# Reading a nanobody interface on a bacterial single-stranded DNA-binding protein

Glu79 is the residue to notice first: a negative charge on a strand that also offers the hydrophobic side chains of Leu75 and Phe77. It belongs to the single-stranded DNA-binding protein of Enterobacteriaceae, which coats exposed DNA strands during replication and repair. The binder is a nanobody. In the starting design, Lys52 in CDR2 forms a salt bridge with Glu79, Phe57 and Phe59 cover Val11 and its neighbors, and CDR3 runs along the target strand from Thr107 to Leu111. Structures and outcomes alike are computed; nothing here was measured in a lab. Residues are numbered sequentially along each chain, not by an antibody scheme.

Target sequence: MAKGINRVTLVGYLGQEPKIFREAEIAVAKLSLATSEEWTDKLTGEEKKQTEWHHVTLFGKLADVAEKFLHTGSLIFVEGQLQTHRWKDQSDIERYTTEIVVKHGGTMQMLGQATGTQSELLASSPIDFDEDA

Starting nanobody: QVQLQESGGGLVQPGGSLRLSCAASGRTSNLLLMSWFRQAPGKEREFVAVAKWSGDFTFYADSVQGRFTVSRDDAKNTVYLQMNSLKPEDTAVYYCAILRSLSSGGAYQYWGQGTQVTVSA

Structure prediction before any mutation:
Amino acid sequence: MAKGINRVTLVGYLGQEPKIFREAEIAVAKLSLATSEEWTDKLTGEEKKQTEWHHVTLFGKLADVAEKFLHTGSLIFVEGQLQTHRWKDQSDIERYTTEIVVKHGGTMQMLGQATGTQSELLASSPIDFDEDA
Amino acid sequence: QVQLQESGGGLVQPGGSLRLSCAASGRTSNLLLMSWFRQAPGKEREFVAVAKWSGDFTFYADSVQGRFTVSRDDAKNTVYLQMNSLKPEDTAVYYCAILRSLSSGGAYQYWGQGTQVTVSA
Repeated sequence: MAKGINRVTLVGYLGQEPKIFREAEIAVAKLSLATSEEWTDKLTGEEKKQTEWHHVTLFGKLADVAEKFLHTGSLIFVEGQLQTHRWKDQSDIERYTTEIVVKHGGTMQMLGQATGTQSELLASSPIDFDEDA
Repeated sequence: QVQLQESGGGLVQPGGSLRLSCAASGRTSNLLLMSWFRQAPGKEREFVAVAKWSGDFTFYADSVQGRFTVSRDDAKNTVYLQMNSLKPEDTAVYYCAILRSLSSGGAYQYWGQGTQVTVSA
């Protein structure tokens, strides 16, 4: 019997080119995915926007698709699950990274064509994927 | 394995409304996503909206947010695109596309043939 549900659904834009890793011929793609909310501040009348950045990891065939077709600014649908791992940075300090991993039962679907001029999103992405992370 | 038929296109004045339908037939179990795309003459096909086949998940392109609404009728395996406050720049052939949950994902495999929407005075 399952003891909870761990499922994340996202639609967003890539903030940088996918990073591809290959080990034992298994492809892994790491994506920087932005989702945004917009609203009007009731106190000031000002338009507000908040962007959340997500680590998304794809495996196998989906990683191959990402390598071949995804670019900065690509719009994708993702369904996966949260996974947190611990790592040490160059200063030997423990860090925690939470990512959305797309495993069996999840998926990634391309929704829009890459434009090739999404430099504003690339410049603003805070996520830096490291092979040790 | 899945056949998609769009309908509901036509000629409409600016500010008017249309409702597009996309009826799915054939092997319709395990549907995950349905999306609307459009393509104007001389332009690349662009995303309009996406919805999960089950649940209350929808997402819209900025250009149509607030004007277009996706809905579905599970009993008829049909998805709808309600288009309000239409503008000349909405003129395009509209396509529906579907992803099955058992497919590998990445790209839509099943596309309709399209329905023309023309917004002009």

1. Can two hydrophobic contacts be retuned with close relatives? The variant combines F59Y in CDR2 with L99M in CDR3. Phe59 packs against the target's Val11 and Leu75, and Leu99 against its Gln109. The pair is predicted to destabilize the complex, so the starting design remains the parent sequence. Tyr59 keeps Val11 but loses Leu75, while Met99 touches Thr107 as well as Gln109. Tyrosine's added polarity may suit Leu75 poorly, though the two substitutions can't be separated.

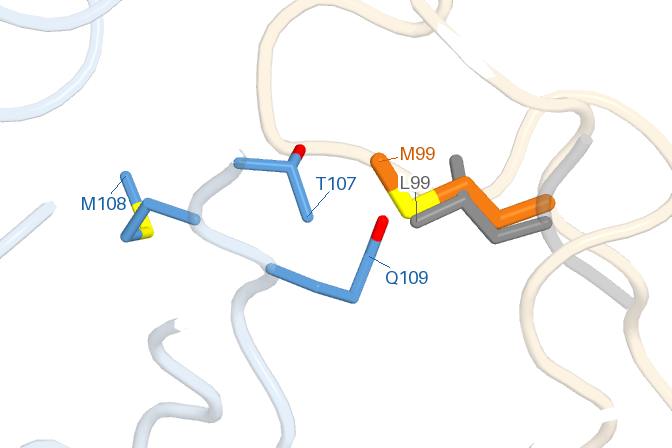
Close-up of L99M, with the old side chain in gray, the new one in orange and the target's Thr107, Met108 and Gln109 in blue. Throughout, dashed lines are the polar contacts of just the one model drawn; a bond that most other predictions lack is treated as absent in the text.

2. What if CDR2 gets a smaller side chain and CDR3 a larger one? F57I replaces a ring that packs on the target's Thr9, Val11 and Phe77; L99Y replaces the leucine resting on Gln109. This variant is expected to be a stronger binder, and both substitutions carry forward. Ile57 now touches only Thr9, and Tyr99 moves to Leu111. The pose shifts: the binder's Arg27 side chain bonds to the backbone of Asp132, and the backbone of its Gly105 pairs with Thr107 and Met108. Those new hydrogen bonds may outweigh the lost packing, but neither substitution can claim the gain alone.

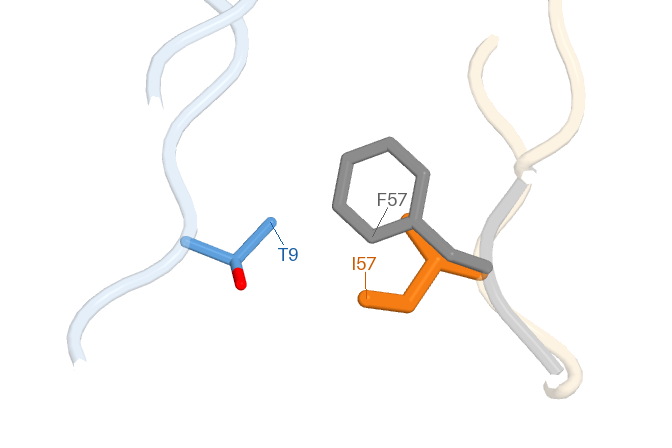
Close-up of F57I beside the target's Thr9, with the old binder laid onto the new pose.

3. Does a bigger ring in CDR2 work alongside a polar side chain in CDR3? The substitutions are F59W and A107Q. Phe59 sits on the target's Val11 and Leu75; Ala107 packs on Gln109 and bonds to it through its backbone. Together they are expected to hurt. Trp59 keeps both contacts and adds Tyr13, and the Gln107 side chain bonds to the backbone of Met108. However, the binder's Gly105 loses its bonds to Thr107 and Met108, and Gly106 its bond to Gln109. That lost backbone pairing is a plausible reason.

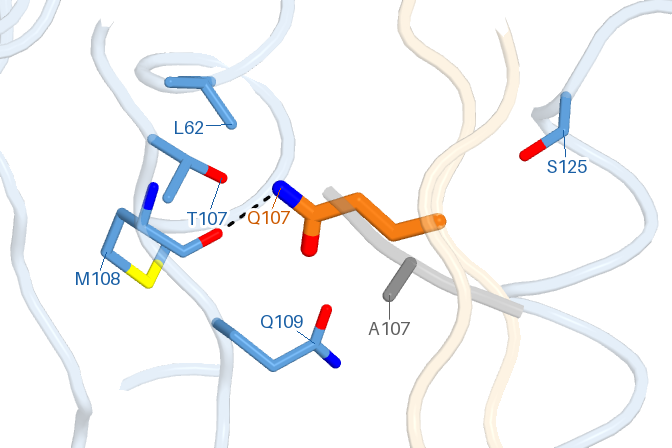
Close-up of A107Q with the target's Leu62, Thr107, Met108, Gln109 and Ser125.

4. How does the same tryptophan fare with a change behind the interface? Here F59W joins M34V in CDR1. Met34 has no steady contact with the target, while Phe59 still covers Val11 and Leu75. The result is a predicted loss. Trp59 again adds Tyr13, and Lys52 now packs on Phe77 too, but Arg27 gives up its bond to the backbone of Asp132 and rests on Asp130 instead. The extra packing doesn't explain the loss; the missing hydrogen bond might.

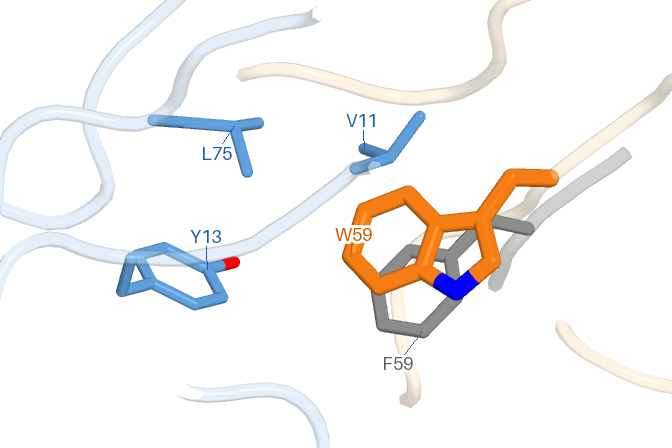
Close-up of F59W with the target's Val11, Tyr13 and Leu75.

5. Can an aromatic at position 107 stand in for the substitutions at 57 and 99? I57F and Y99L restore the starting residues, and A107F is new. In the parent sequence, Ile57 touches Thr9, Tyr99 touches Leu111, and Ala107 packs on and bonds to Gln109. The trio is predicted to be neutral, and the parent sequence stays. The pose is a different one: Phe57 regains Thr9, Val11 and Phe77, Leu99 returns to Gln109, and Phe107 settles on Val65, Phe69 and Met110. A hydrophobic ring fits that greasy patch, which may offset whatever the reversions cost.

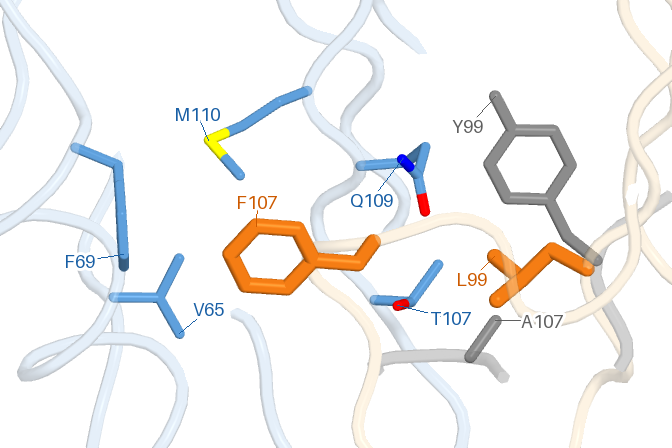
Close-up of A107F and Y99L with the target's Val65, Phe69, Thr107, Gln109 and Met110, the old binder laid onto the new pose.

6. Would a positive charge in CDR1 help? L32K replaces a leucine that packs on the target's Gln109, and F59W returns at the Val11 and Leu75 site. The variant is expected to be a weaker binder. Lys32 finds no steady partner, so a hydrophobic contact has been traded for an unpaired charge, a likely part of the cost. Trp59 touches Val11, Tyr13 and Leu75, but the bonds from Arg27 to Asp132 and from the binder's Gly106 to Gln109 disappear.

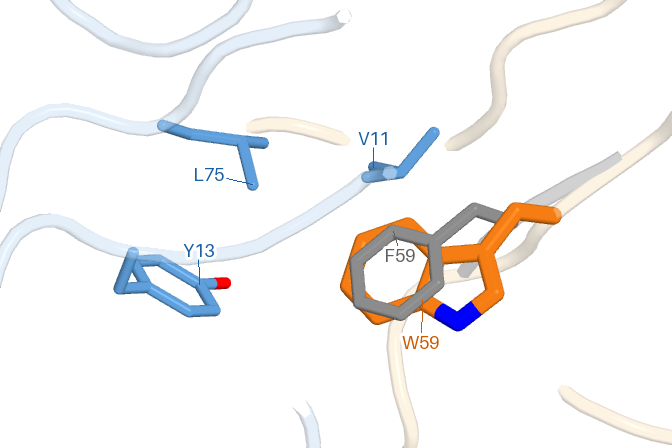
Close-up of F59W in the variant that also carries L32K, with the target's Val11, Tyr13 and Leu75.

7. How much depends on the binder's positive charges? R27K alters the side chain that bonds to the backbone of Asp132, K52S removes the partner of Glu79, and S104V changes a CDR3 serine lying loosely near Lys61, Leu62 and Asp128. The combination is predicted to be strongly deleterious. Neither Lys27 nor Ser52 keeps a steady contact, and Val104 stays only loosely placed. Serine carries no charge to answer Glu79, which probably contributes, though three changes arrived together.

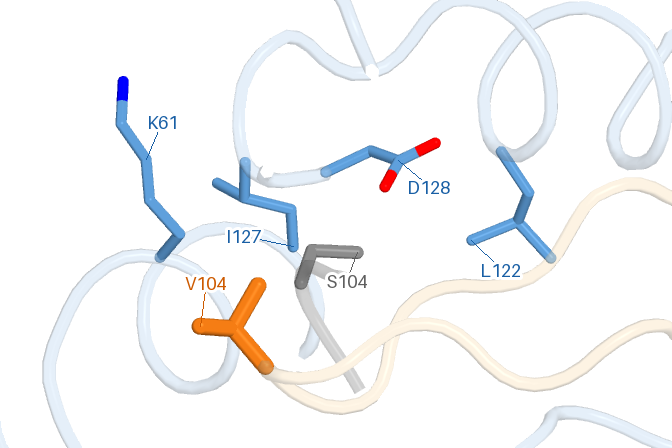
Close-up of S104V with the target's Lys61, Leu122, Ile127 and Asp128.

8. Can CDR3 be stiffened and given a charge? Y99K replaces the tyrosine on Leu111, and G106P replaces a glycine whose backbone bonds to the target's Gln109. The pair is predicted to destabilize the complex, despite plenty of new contacts. Lys99 packs on Thr107 and Gln109 and bonds to the latter; Pro106 packs on Leu62, Val65, Met108 and Met110 and keeps its backbone bond. What goes missing is the pairing of the binder's Gly105 with Thr107 and Met108, perhaps the more valuable interaction.

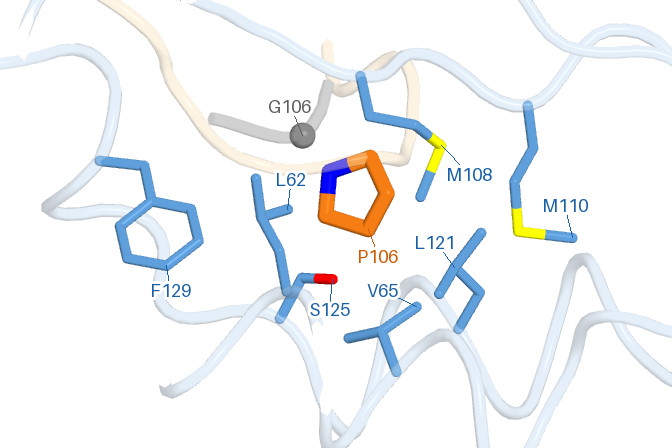
Close-up of G106P with the target's Leu62, Val65, Met108, Met110, Leu121, Ser125 and Phe129.

9. What happens when the end of CDR3 becomes more polar? Y108K replaces a tyrosine packed on the target's Glu131, Q109N shortens a side chain lying loosely near Met110, Gly116 and Ser119, and S29F changes a CDR1 residue without steady contacts. A large predicted loss follows. Asn109 gains a bond to the target's Gln109, but Lys108 and Phe29 touch nothing steadily, and the bonds made by Arg27 and the binder's Gly105 are gone. Losing the tyrosine's aromatic surface may matter, but the trio hides the individual effects.

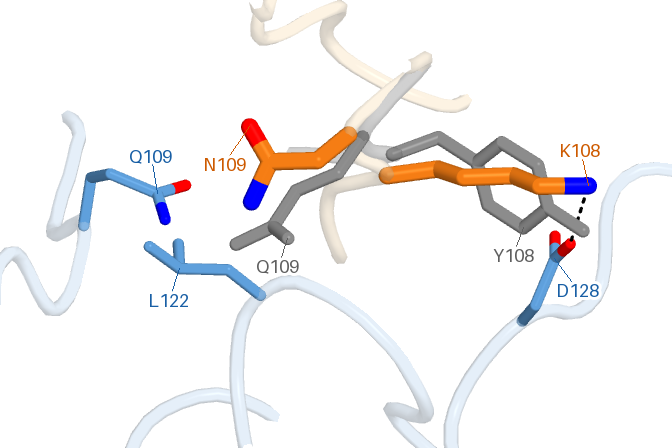
Close-up of Q109N and Y108K with the target's Gln109, Leu122 and Asp128, the old binder laid onto the new pose.

10. Could two arginines exploit the acidic residues nearby? A107R replaces the alanine that packs on and bonds to Gln109; Y108R replaces the tyrosine on Glu131. This variant is expected to be a much weaker binder. The Arg107 side chain bonds to the backbone of the target's Gly106, while Arg108 only skims Asp128 and Phe129. The binder's Gly105 and Gly106 lose their backbone bonds to the target strand, possibly because two bulky charged side chains are hard to place there.

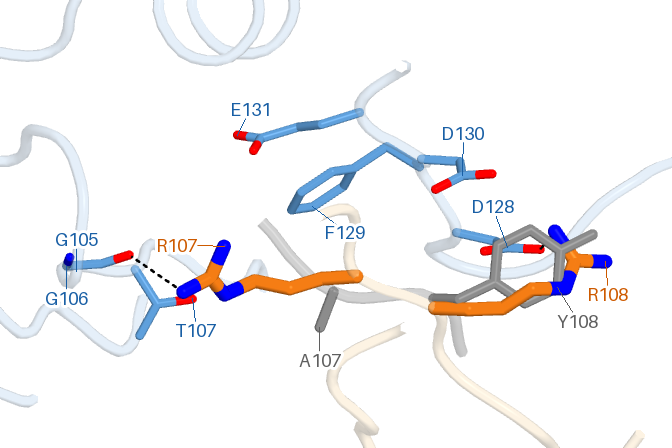
Close-up of A107R and Y108R with the target's Gly105, Gly106, Thr107, Asp128, Phe129, Asp130 and Glu131, the old binder laid onto the new pose.

11. Do lysine at 32 and glutamine at 107 behave differently in each other's company? L32K replaces the leucine on Gln109, A107Q the alanine that packs on and bonds to Gln109, and Y99L takes the tyrosine on Leu111 back to the starting residue. The trio is predicted to stabilize the complex, and all three substitutions carry forward. In a different pose, Lys32 packs on and bonds to Thr107, Gln107 packs on Phe69 and Met110, and Leu99 only grazes Thr107 and Gln109. Lysine now has a polar partner, a likely contribution, though the gain belongs to the trio.

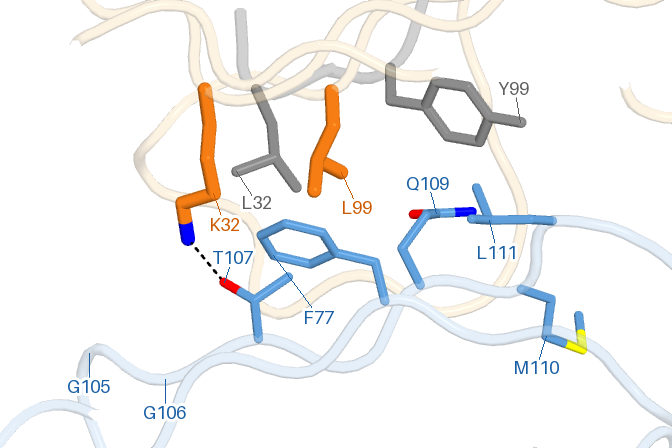
Close-up of L32K and Y99L with the target's Phe77, Gly105, Gly106, Thr107, Gln109, Met110 and Leu111.

12. Does tryptophan at 59 suit this new parent sequence? F59W, at the Val11 and Leu75 contact, comes with N30G and M34V, both at CDR1 positions without steady target contacts. The variant is predicted to be neutral, so nothing changes in the parent sequence. Trp59 keeps the same two neighbors, and positions 30 and 34 remain uninvolved. One large aromatic replacing another on a hydrophobic surface would fit that result.

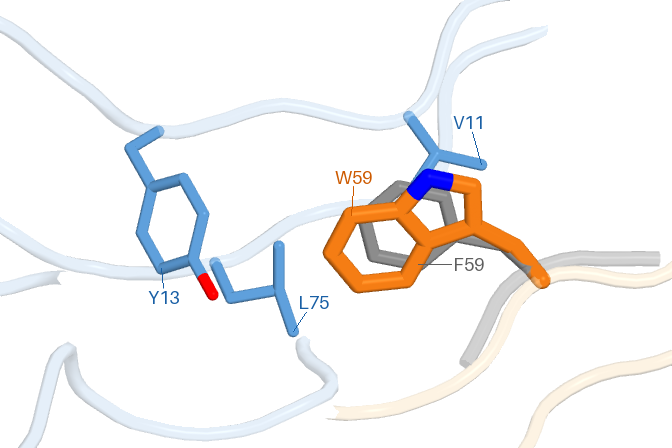
Close-up of F59W, in the variant with N30G and M34V, beside the target's Val11, Tyr13 and Leu75.

13. And with Asn30 left alone? M34V and F59W form the same pair tried earlier on the previous parent sequence, again at a position without steady contacts and at the one covering Val11 and Leu75. No real change in binding is expected, and the parent sequence stands. Trp59 adds Tyr13 to its neighbors without a predicted benefit. The earlier loss therefore seems to depend on the surrounding sequence and pose.

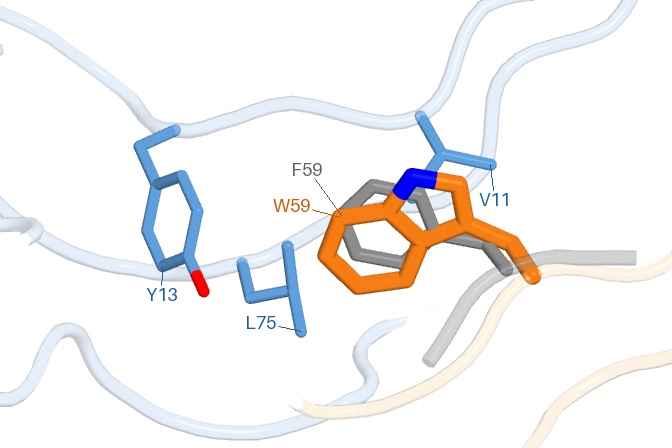
Close-up of F59W, paired with M34V, beside the target's Val11, Tyr13 and Leu75.

14. Can the contacts around Phe77 and Glu79 be rebuilt? L33A trims a CDR1 leucine that packs on the target's Phe77 and Gln109, and K52Y swaps the salt-bridging lysine for an aromatic. The pair is predicted to be severely deleterious, and the modelled complex is too uncertain to read new contacts from. Alanine offers less hydrophobic surface and tyrosine no positive charge, so both losses may count.

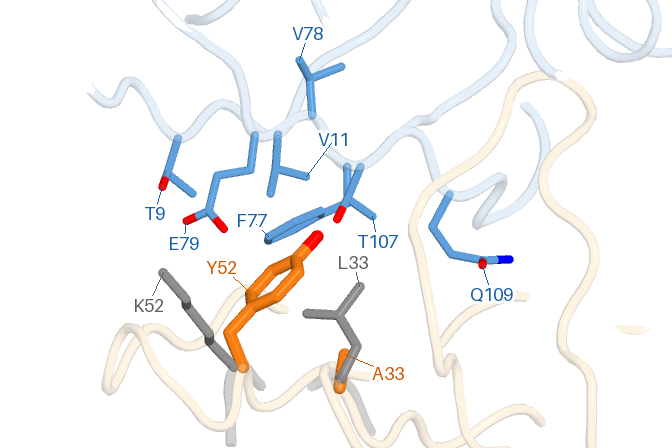
Close-up of K52Y and L33A with the target's Thr9, Val11, Phe77, Val78, Glu79, Thr107 and Gln109, the variant laid onto the earlier design's pose.

15. Could the positive charge move from position 52 to 33? L33K puts it where leucine covers Phe77 and Gln109, K52A removes it beside Glu79, and G106S alters the glycine whose backbone bonds to Met108, Gln109 and Met110. Binding is expected to suffer badly, and again no reliable arrangement emerges. A charge in a hydrophobic contact and an unanswered Glu79 are reasonable suspects; the serine's share is unknown.

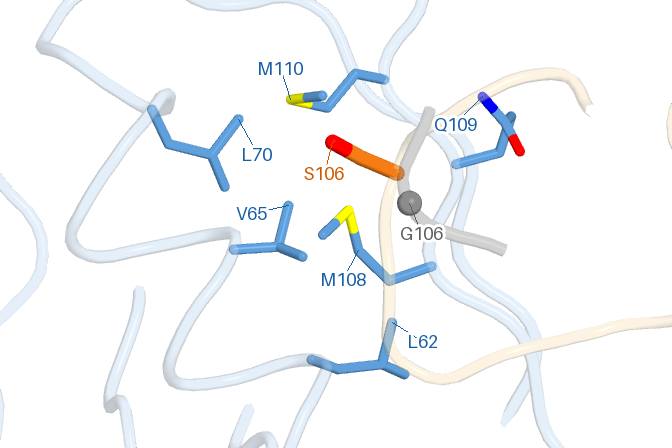
Close-up of G106S with the target's Leu62, Val65, Leu70, Met108, Gln109 and Met110, the variant laid onto the earlier design's pose.

16. Is arginine as good as lysine opposite Glu79? K52R tests this alongside K32L, which replaces the lysine bonded to Thr107, and Q107S, which shortens the side chain on Phe69 and Met110. The trio is predicted to be deleterious. Arg52 keeps the salt bridge, but Leu32 only brushes Glu79 and Thr107, and Ser107 bonds to Gln109 through its backbone without reaching Phe69 or Met110. The binder's Ser104 also loses its contacts with Leu62 and Met108. Serine's short side chain probably accounts for some of the loss.

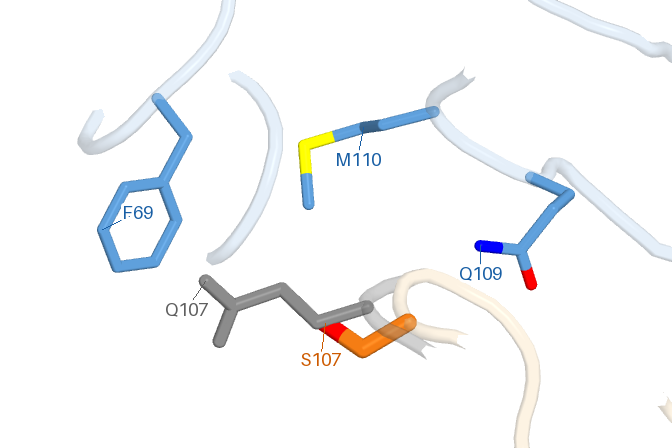
Close-up of Q107S with the target's Phe69, Gln109 and Met110.

The best predicted design is the variant from the eleventh trial. It differs from the starting nanobody by L32K, F57I and A107Q, with position 99 back to leucine.

Final nanobody: QVQLQESGGGLVQPGGSLRLSCAASGRTSNLKLMSWFRQAPGKEREFVAVAKWSGDITFYADSVQGRFTVSRDDAKNTVYLQMNSLKPEDTAVYYCAILRSLSSGGQYQYWGQGTQVTVSA

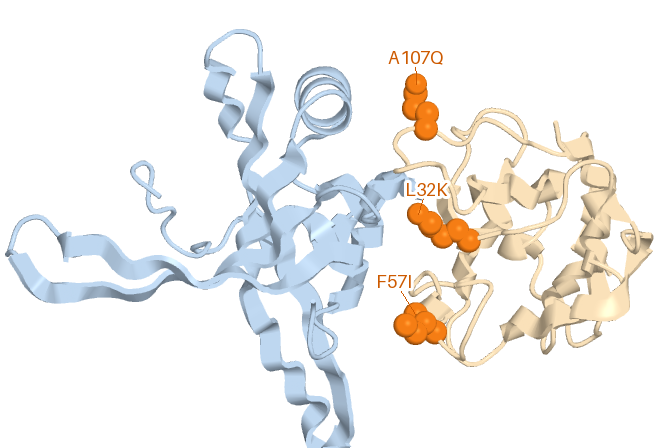
The whole final complex, with the target in pale blue, the binder in pale orange and the side chains that differ from the start as orange spheres.

What does this target want from a binder? The predictions favor a positive charge at position 52 to answer Glu79. Every variant without one fares far worse, always with other changes alongside; arginine preserves the salt bridge, but its own effect is unresolved. Position 33 favors a hydrophobic side chain such as leucine against Phe77 and Gln109. Position 59 favors a large aromatic over Val11 and Leu75, with phenylalanine the safe choice and tryptophan dependent on context.

CDR3 should lie along the strand from Thr107 to Met110. Gly106 looks worth keeping, since both replacements sit in losing combinations. Position 107 needs a side chain that reaches Phe69 and Met110: glutamine does so in the best design, but not in its earlier, losing appearance. Lysine at 32 likewise pays only when it meets Thr107. Isoleucine at 57 is favored but not proven in isolation, and position 99 gives no clear preference.

The predictions advise against leaving Glu79 unpaired, placing a charge at 33, or replacing Tyr108 with lysine or arginine. They also advise against judging a substitution by contact gains alone: several losing variants gain packing while giving up backbone bonds to the target strand.